Nanobody mutations against a PDZ domain-containing protein

The target is a PDZ domain-containing protein from a Deltaproteobacteria bacterium: MEYPITPTDLRNLMSGEGGVDLERIVENGKQVAMRVVGVSPGTTAARLGARNGDTIETINDMPLSSVAEAYRIAAAVAKEPRIVIKGKRGDEPYETVLRFQA

The starting nanobody binder, numbered sequentially like the target: EVQLVESGGGVVQPGGSLRLSCAASGSVDFILSAAWYRQAPGKQRELVALILGGLLTDSADSVKGRFTISRVNAKDTVYLQMNSLRPEDTALYYCYMFVIRGGAFDDYWGQGTLVTVSS

Every structure and binding outcome here is a computational prediction, not a measurement.

1. Problem: The binder changes A to S at position 35 (CDR1), L to T at 50 and G to S at 53 (CDR2), and I to L at 100 (CDR3). A35 rests on target Y71, L50 on target A68 and Y71, and I100 on target P7 and R11; G53 grazes target M14. Do these mutations favour predicted binding or disfavour it? Solution: They strongly disfavour it, leaving no reliable pose, so the start remains the running best. Polar side chains may suit the ring of target Y71 poorly.

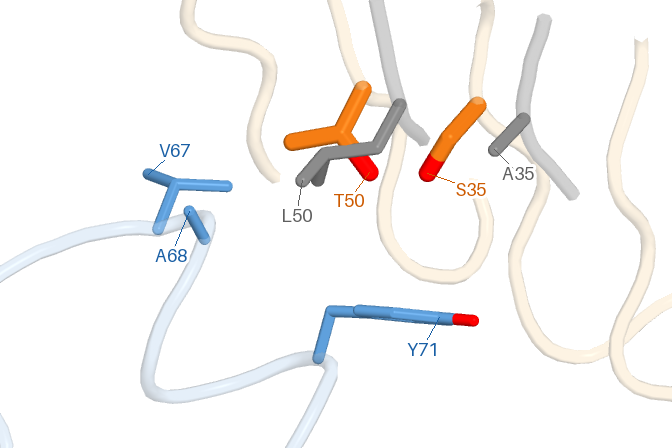
L to T at 50 and A to S at 35 beside target V67, A68 and Y71, with old side chains gray, new ones orange and target residues blue. The close-ups each come from a single predicted structure, whose polar contacts are dashed; the text follows the consensus of the predictions, so the two can differ.

2. Problem: The mutations are F to Y at position 30, G to R at 54, L to F at 55 and G to N at 103. F30 contacts target R11, M14 and S15, while G54 makes a backbone hydrogen bond with target M14. L55 and G103 brush target D21 and P7, respectively. How does predicted binding look? Solution: Promising: it improves, and this variant becomes the running best. Y30 keeps the packing and hydrogen-bonds to the target's M14 backbone. R54 trades the glycine's bond for contact with target S15 and G16 and a salt bridge to D21. F55 also meets target D21, while N103 remains peripheral. The new polar pairings probably help, though none is isolated.

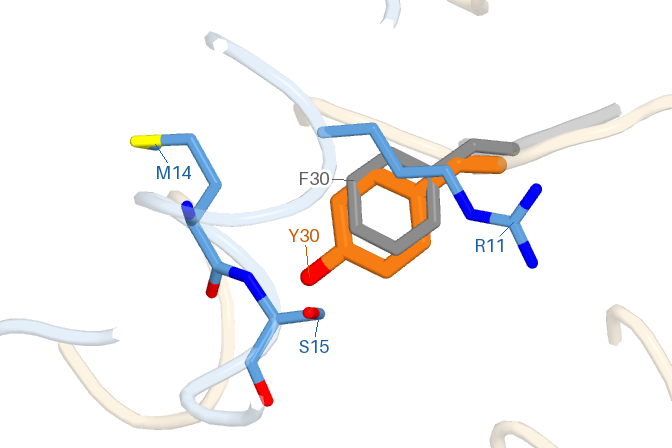
F to Y at 30 beside target R11, M14 and S15.

3. Problem: This variant has Y to R at position 30, F to L at 55, F to E at 98 and F to L at 105. Y30 bonds to target M14, F55 meets target D21, F98 covers target A75 and A78, and F105 lies against target P7, L10, A78 and F100. Is the predicted effect beneficial, detrimental or neutral? Solution: Severely detrimental, with no dependable pose. Likely costs are arginine near target R11 and a carboxylate against nonpolar alanines.

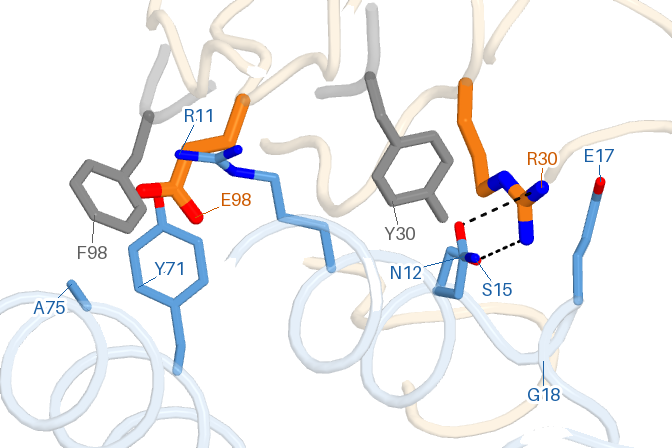
Y to R at 30 and F to E at 98 near target R11, S15, Y71 and A75.

4. Problem: Take A to W at position 34, L to S at 50 and F to E at 105. A34 skims target Y71, L50 contacts target A68 and Y71, and F105 fills the patch around target L10. Is this a tighter or looser predicted binder than the running best? Solution: Far looser, and its placement is uncertain. Two hydrophobic contacts turn polar, and the tryptophan may not fit.

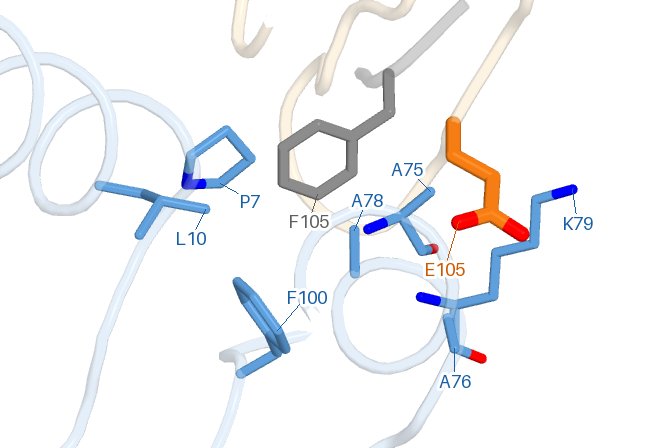
F to E at 105, overlaid on the earlier pose, near target P7, L10, A78 and F100.

5. Problem: The binder takes A to R at position 35, G to N at 53 and R to A at 54. A35 sits on target Y71, G53 grazes target M14, and R54 pairs with target D21. Claim: this variant is predicted to bind better than the running best. Agree or disagree? Solution: Disagree; it fares much worse, without a credible pose. Alanine cannot make the salt bridge, and both enlarged residues may crowd the interface.

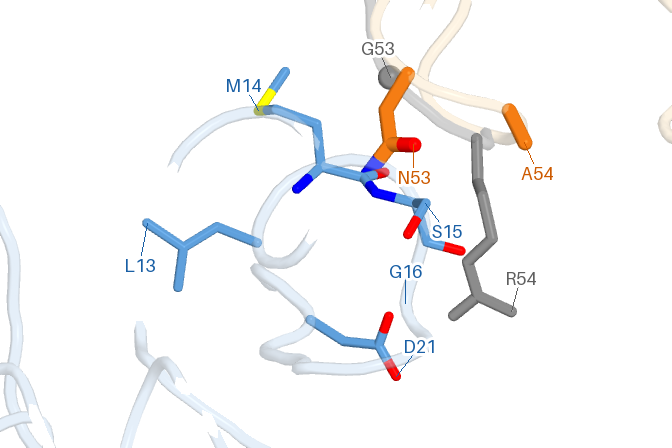
R to A at 54 and G to N at 53, overlaid on the earlier pose, near target M14, S15 and D21.

6. Problem: Consider L to F at position 52, G to S at 53, F to L at 55 and F to Y at 105. L52 contacts target M14, A70 and Y71, with G53 just reaching M14. F55 meets target D21, and F105 the patch around target L10. Would this be a predicted step backward? Solution: Yes, a large one, and no pose is convincing. Extra bulk at 52 or a buried hydroxyl at 105 could be responsible.

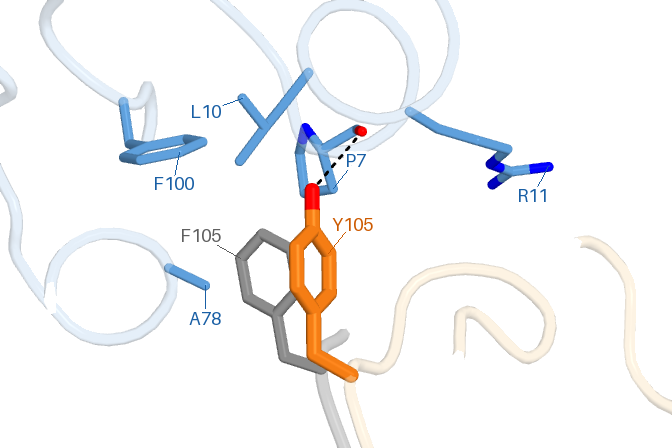
F to Y at 105 near target P7, L10, A78 and F100.

7. Problem: Here the mutations are R to Q at position 54, L to V at 56 and N to Y at 103. R54 pairs with target D21, L56 lightly touches target L22, M34 and V67, and N103 brushes target P7 and T8. Do they favour or disfavour modelled binding? Solution: They disfavour it heavily, and the pose is unreliable. Losing the charge at 54 may matter, but the other mutations could contribute.

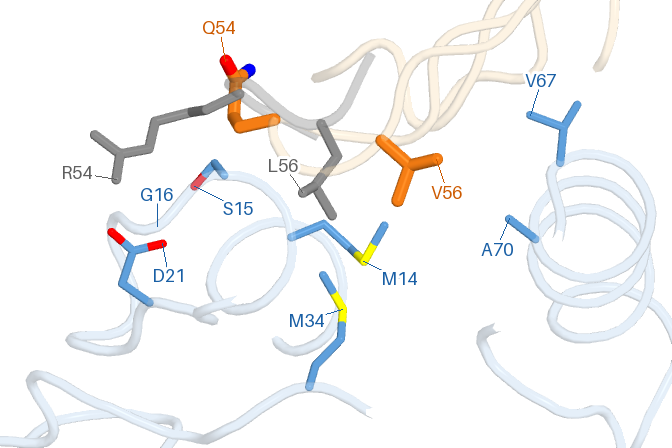
R to Q at 54 and L to V at 56 near target S15, D21, M34 and V67.

8. Problem: The binder changes A to V at position 35, L to W at 50 and F to Y at 55. A35 and L50 both contact target Y71, L50 also reaches target A68, and F55 meets target D21. What is the predicted outlook for binding? Solution: Poor; it deteriorates. V35 still touches target Y71, W50 spans target V67, A70 and Y71, and Y55 hydrogen-bonds to target D21 while contacting L22 and M34. However, binder S33 and L52 lose target Y71, and L32 loses target M14, suggesting that the bulk displaces neighbours.

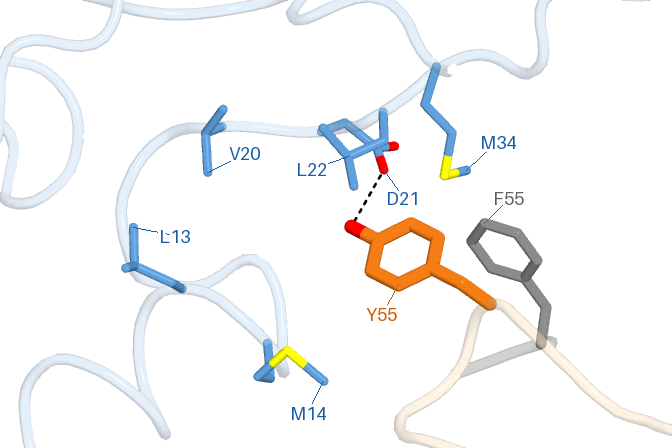
F to Y at 55, with the old binder overlaid on the new pose, near target D21, L22 and M34.

9. Problem: This variant carries Y to N at position 30, S to W at 33, A to W at 34 and F to Y at 98. Y30 lies along target R11, M14 and S15, S33 contacts target Y71, A34 skims it, and F98 covers target A75 and A78. Which label fits the prediction: beneficial, detrimental or neutral? Solution: Highly detrimental, with no trustworthy pose. Adjacent tryptophans probably overfill the space, while asparagine gives up the ring's packing.

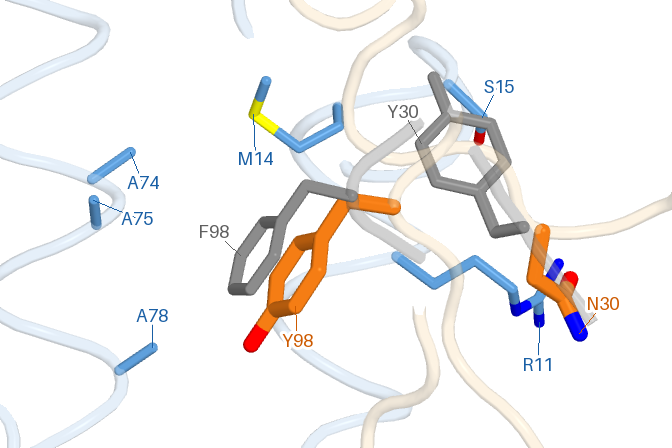
Y to N at 30 and F to Y at 98 near target R11, M14, A75 and A78.

10. Problem: Take L to I at position 32 and D to F at 58. L32 rests on target L10 and M14, and D58 on target V67. Is predicted binding tighter or looser than in the running best? Solution: Much looser. F58 reaches target V67 and A68, but I32 only grazes its old partners, and binder S33 and A35 lose target Y71. Weaker central packing seems to outweigh new backbone hydrogen bonds from binder R54.

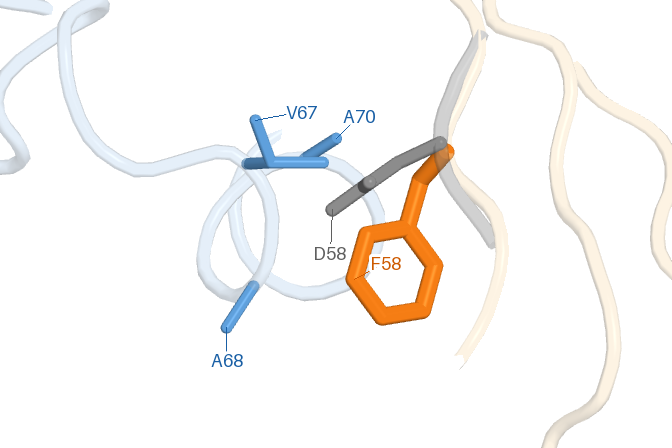
D to F at 58, with the old binder overlaid on the new pose, near target V67, A68 and A70.

11. Problem: The mutations are Y to W at position 30, G to W at 53, L to V at 56 and T to F at 57. Y30 bonds to target M14, G53 grazes it, and L56 and T57 brush target V67. Claim: predicted binding beats the running best. Agree or disagree? Solution: Disagree; it is far worse, and no pose is dependable. Position 30 loses its hydroxyl, and tryptophan may be too large for 53.

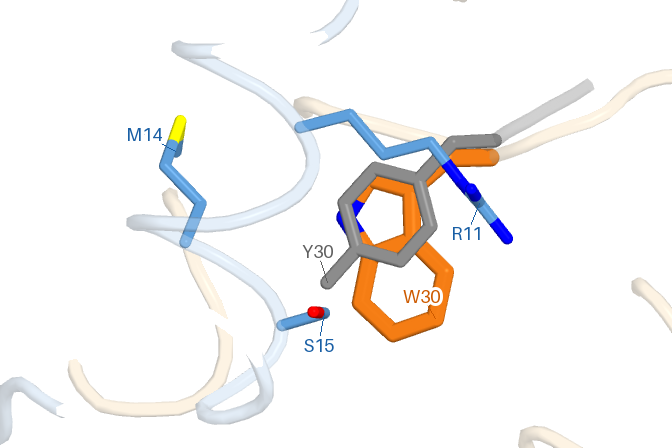
Y to W at 30 beside target R11, M14 and S15.

12. Problem: Consider L to V at position 52, F to L at 98 and D to E at 106. L52 contacts target M14, A70 and Y71, F98 covers target A75 and A78, and D106 has no steady partner. Is this a step backward for predicted binding? Solution: No, a step forward, and it becomes the running best. V52 keeps target A70 and Y71, L98 lies on target A74 and A78, and E106 stays unengaged. Binder L32 gains target A74 and N103 hydrogen-bonds to target T8, although R54 and F55 lose their hold on target D21. Smaller hydrophobic residues may seat better against this alanine-rich helix.

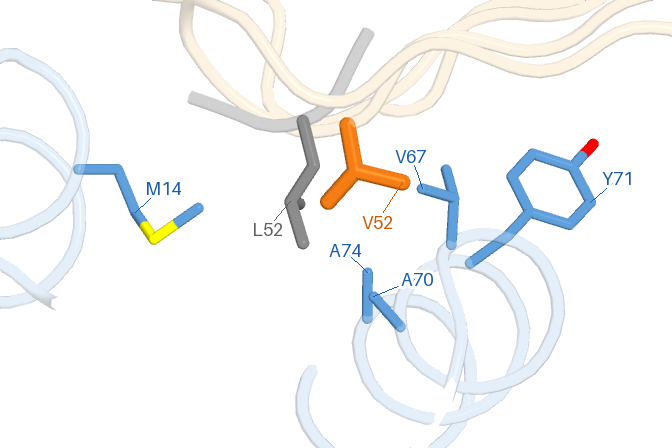
L to V at 52 near target M14, A70, Y71 and A74.

13. Problem: The binder takes V to P at position 52 and N to R at 103. V52 rests on target A70 and Y71, and N103 hydrogen-bonds to target T8. Does this favour or disfavour predicted binding? Solution: It sharply disfavours it, leaving the pose uncertain. Proline may distort CDR2, and arginine may be too long to keep those bonds.

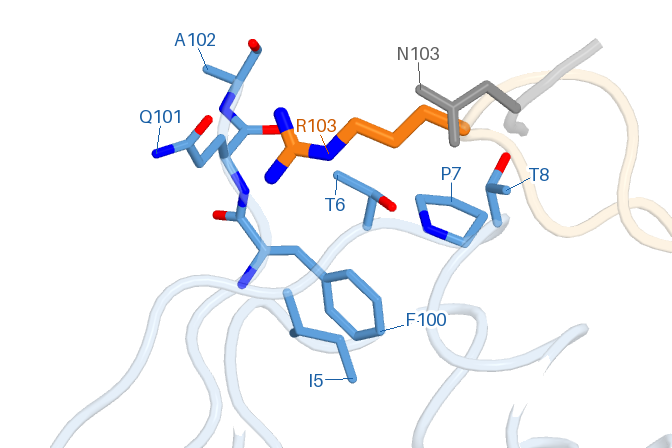
N to R at 103, overlaid on the earlier pose, near target T6, P7 and T8.

14. Problem: This variant has L to G at position 56 and A to R at 104. L56 contacts target V67, and A104 skims target P7. How does modelled binding look? Solution: Promising: it improves, making this the running best. Both new residues touch those partners only lightly, but binder R54 regains its salt bridge to target D21, and F55 gains target M34 and A70. Glycine may let CDR2 settle, though its effect cannot be separated from the arginine's.

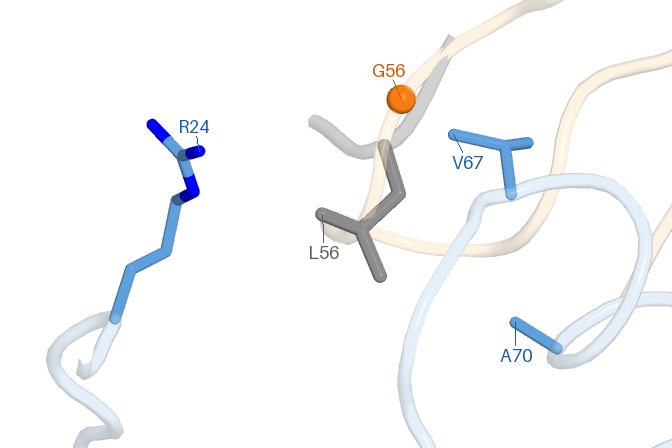
L to G at 56 near target R24, V67 and A70.

15. Problem: Take F to M at position 55 and G to Y at 56. F55 nestles against target L22, M34 and A70, while G56 grazes target V67. Is the expected effect beneficial, detrimental or neutral? Solution: Strongly detrimental. Y56 contacts target M34 and V67, but M55 finds no steady partner, and binder R54 loses its bonds to target M14 and D21. The ring at 55 probably helps anchor the loop.

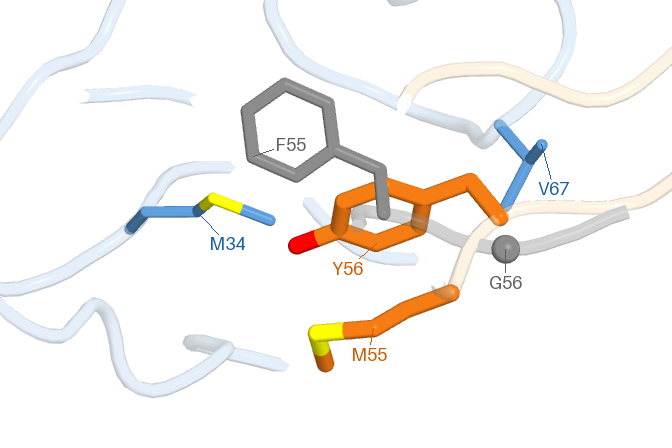
F to M at 55 and G to Y at 56, with the old binder overlaid on the new pose, near target M34 and V67.

16. Problem: The mutations are D to I at position 29, F to I at 55 and G to N at 56. D29 brushes target R11, F55 contacts target L22, M34 and A70, and G56 grazes target V67. Is this a tighter or looser predicted binder than the running best? Solution: Looser. N56 rests on target V67, but neither isoleucine holds a contact, and binder R54 again loses target M14 and D21. The loop seems to prefer F55 with G56.

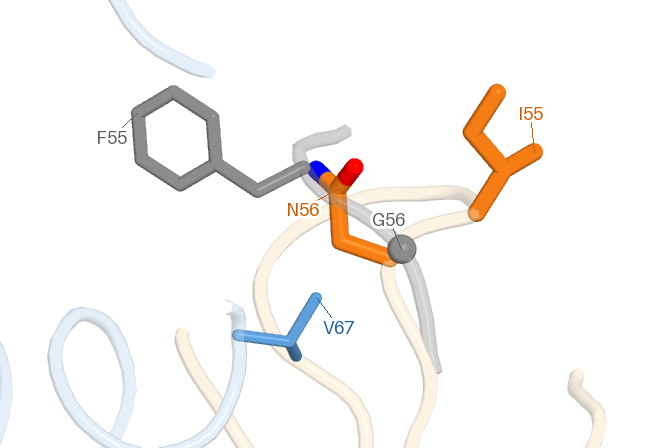
F to I at 55 and G to N at 56, with the old binder overlaid on the new pose, near target V67.

The overall best is variant 14, which also carries the mutations of variants 2 and 12. It has a confident modelled interface and is predicted to bind far better than the start: EVQLVESGGGVVQPGGSLRLSCAASGSVDYILSAAWYRQAPGKQRELVALIVGRFGTDSADSVKGRFTISRVNAKDTVYLQMNSLRPEDTALYYCYMLVIRGNRFEDYWGQGTLVTVSS

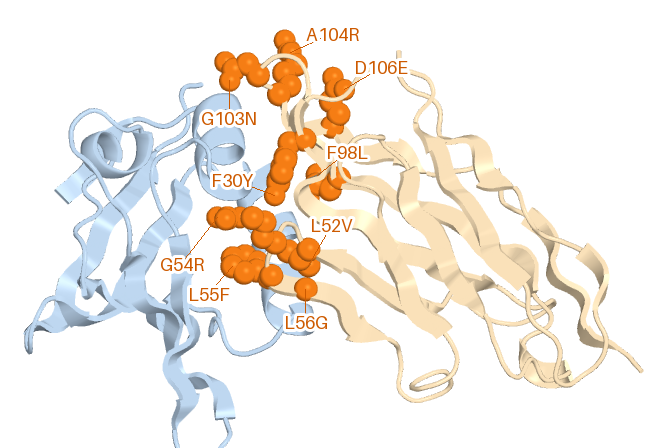
The final complex, with the target pale blue, the binder pale orange and side chains that differ from the start as orange spheres.

Against the target helix from V67 to A78, the predictions favour compact hydrophobic binder residues: L32, A35, L50, V52 and L98. Binder S33 also rests on target Y71, and framework Y37 hydrogen-bonds to it. On the helix from target P7 to S15, they favour nonpolar I100 and F105, a tyrosine at 30 that packs and bonds to the target's M14 backbone, and an asparagine at 103 that bonds to target T8. At the target's strands, they favour binder R54 paired with target D21 and an aromatic F55 against target L22 and M34, followed by glycine.

The predictions argue against bulk at binder positions 33 to 35, anything larger than glycine at 53, polar or very large residues at 50, and charges at 98 or 105. Because every variant combines mutations, these preferences remain inferences.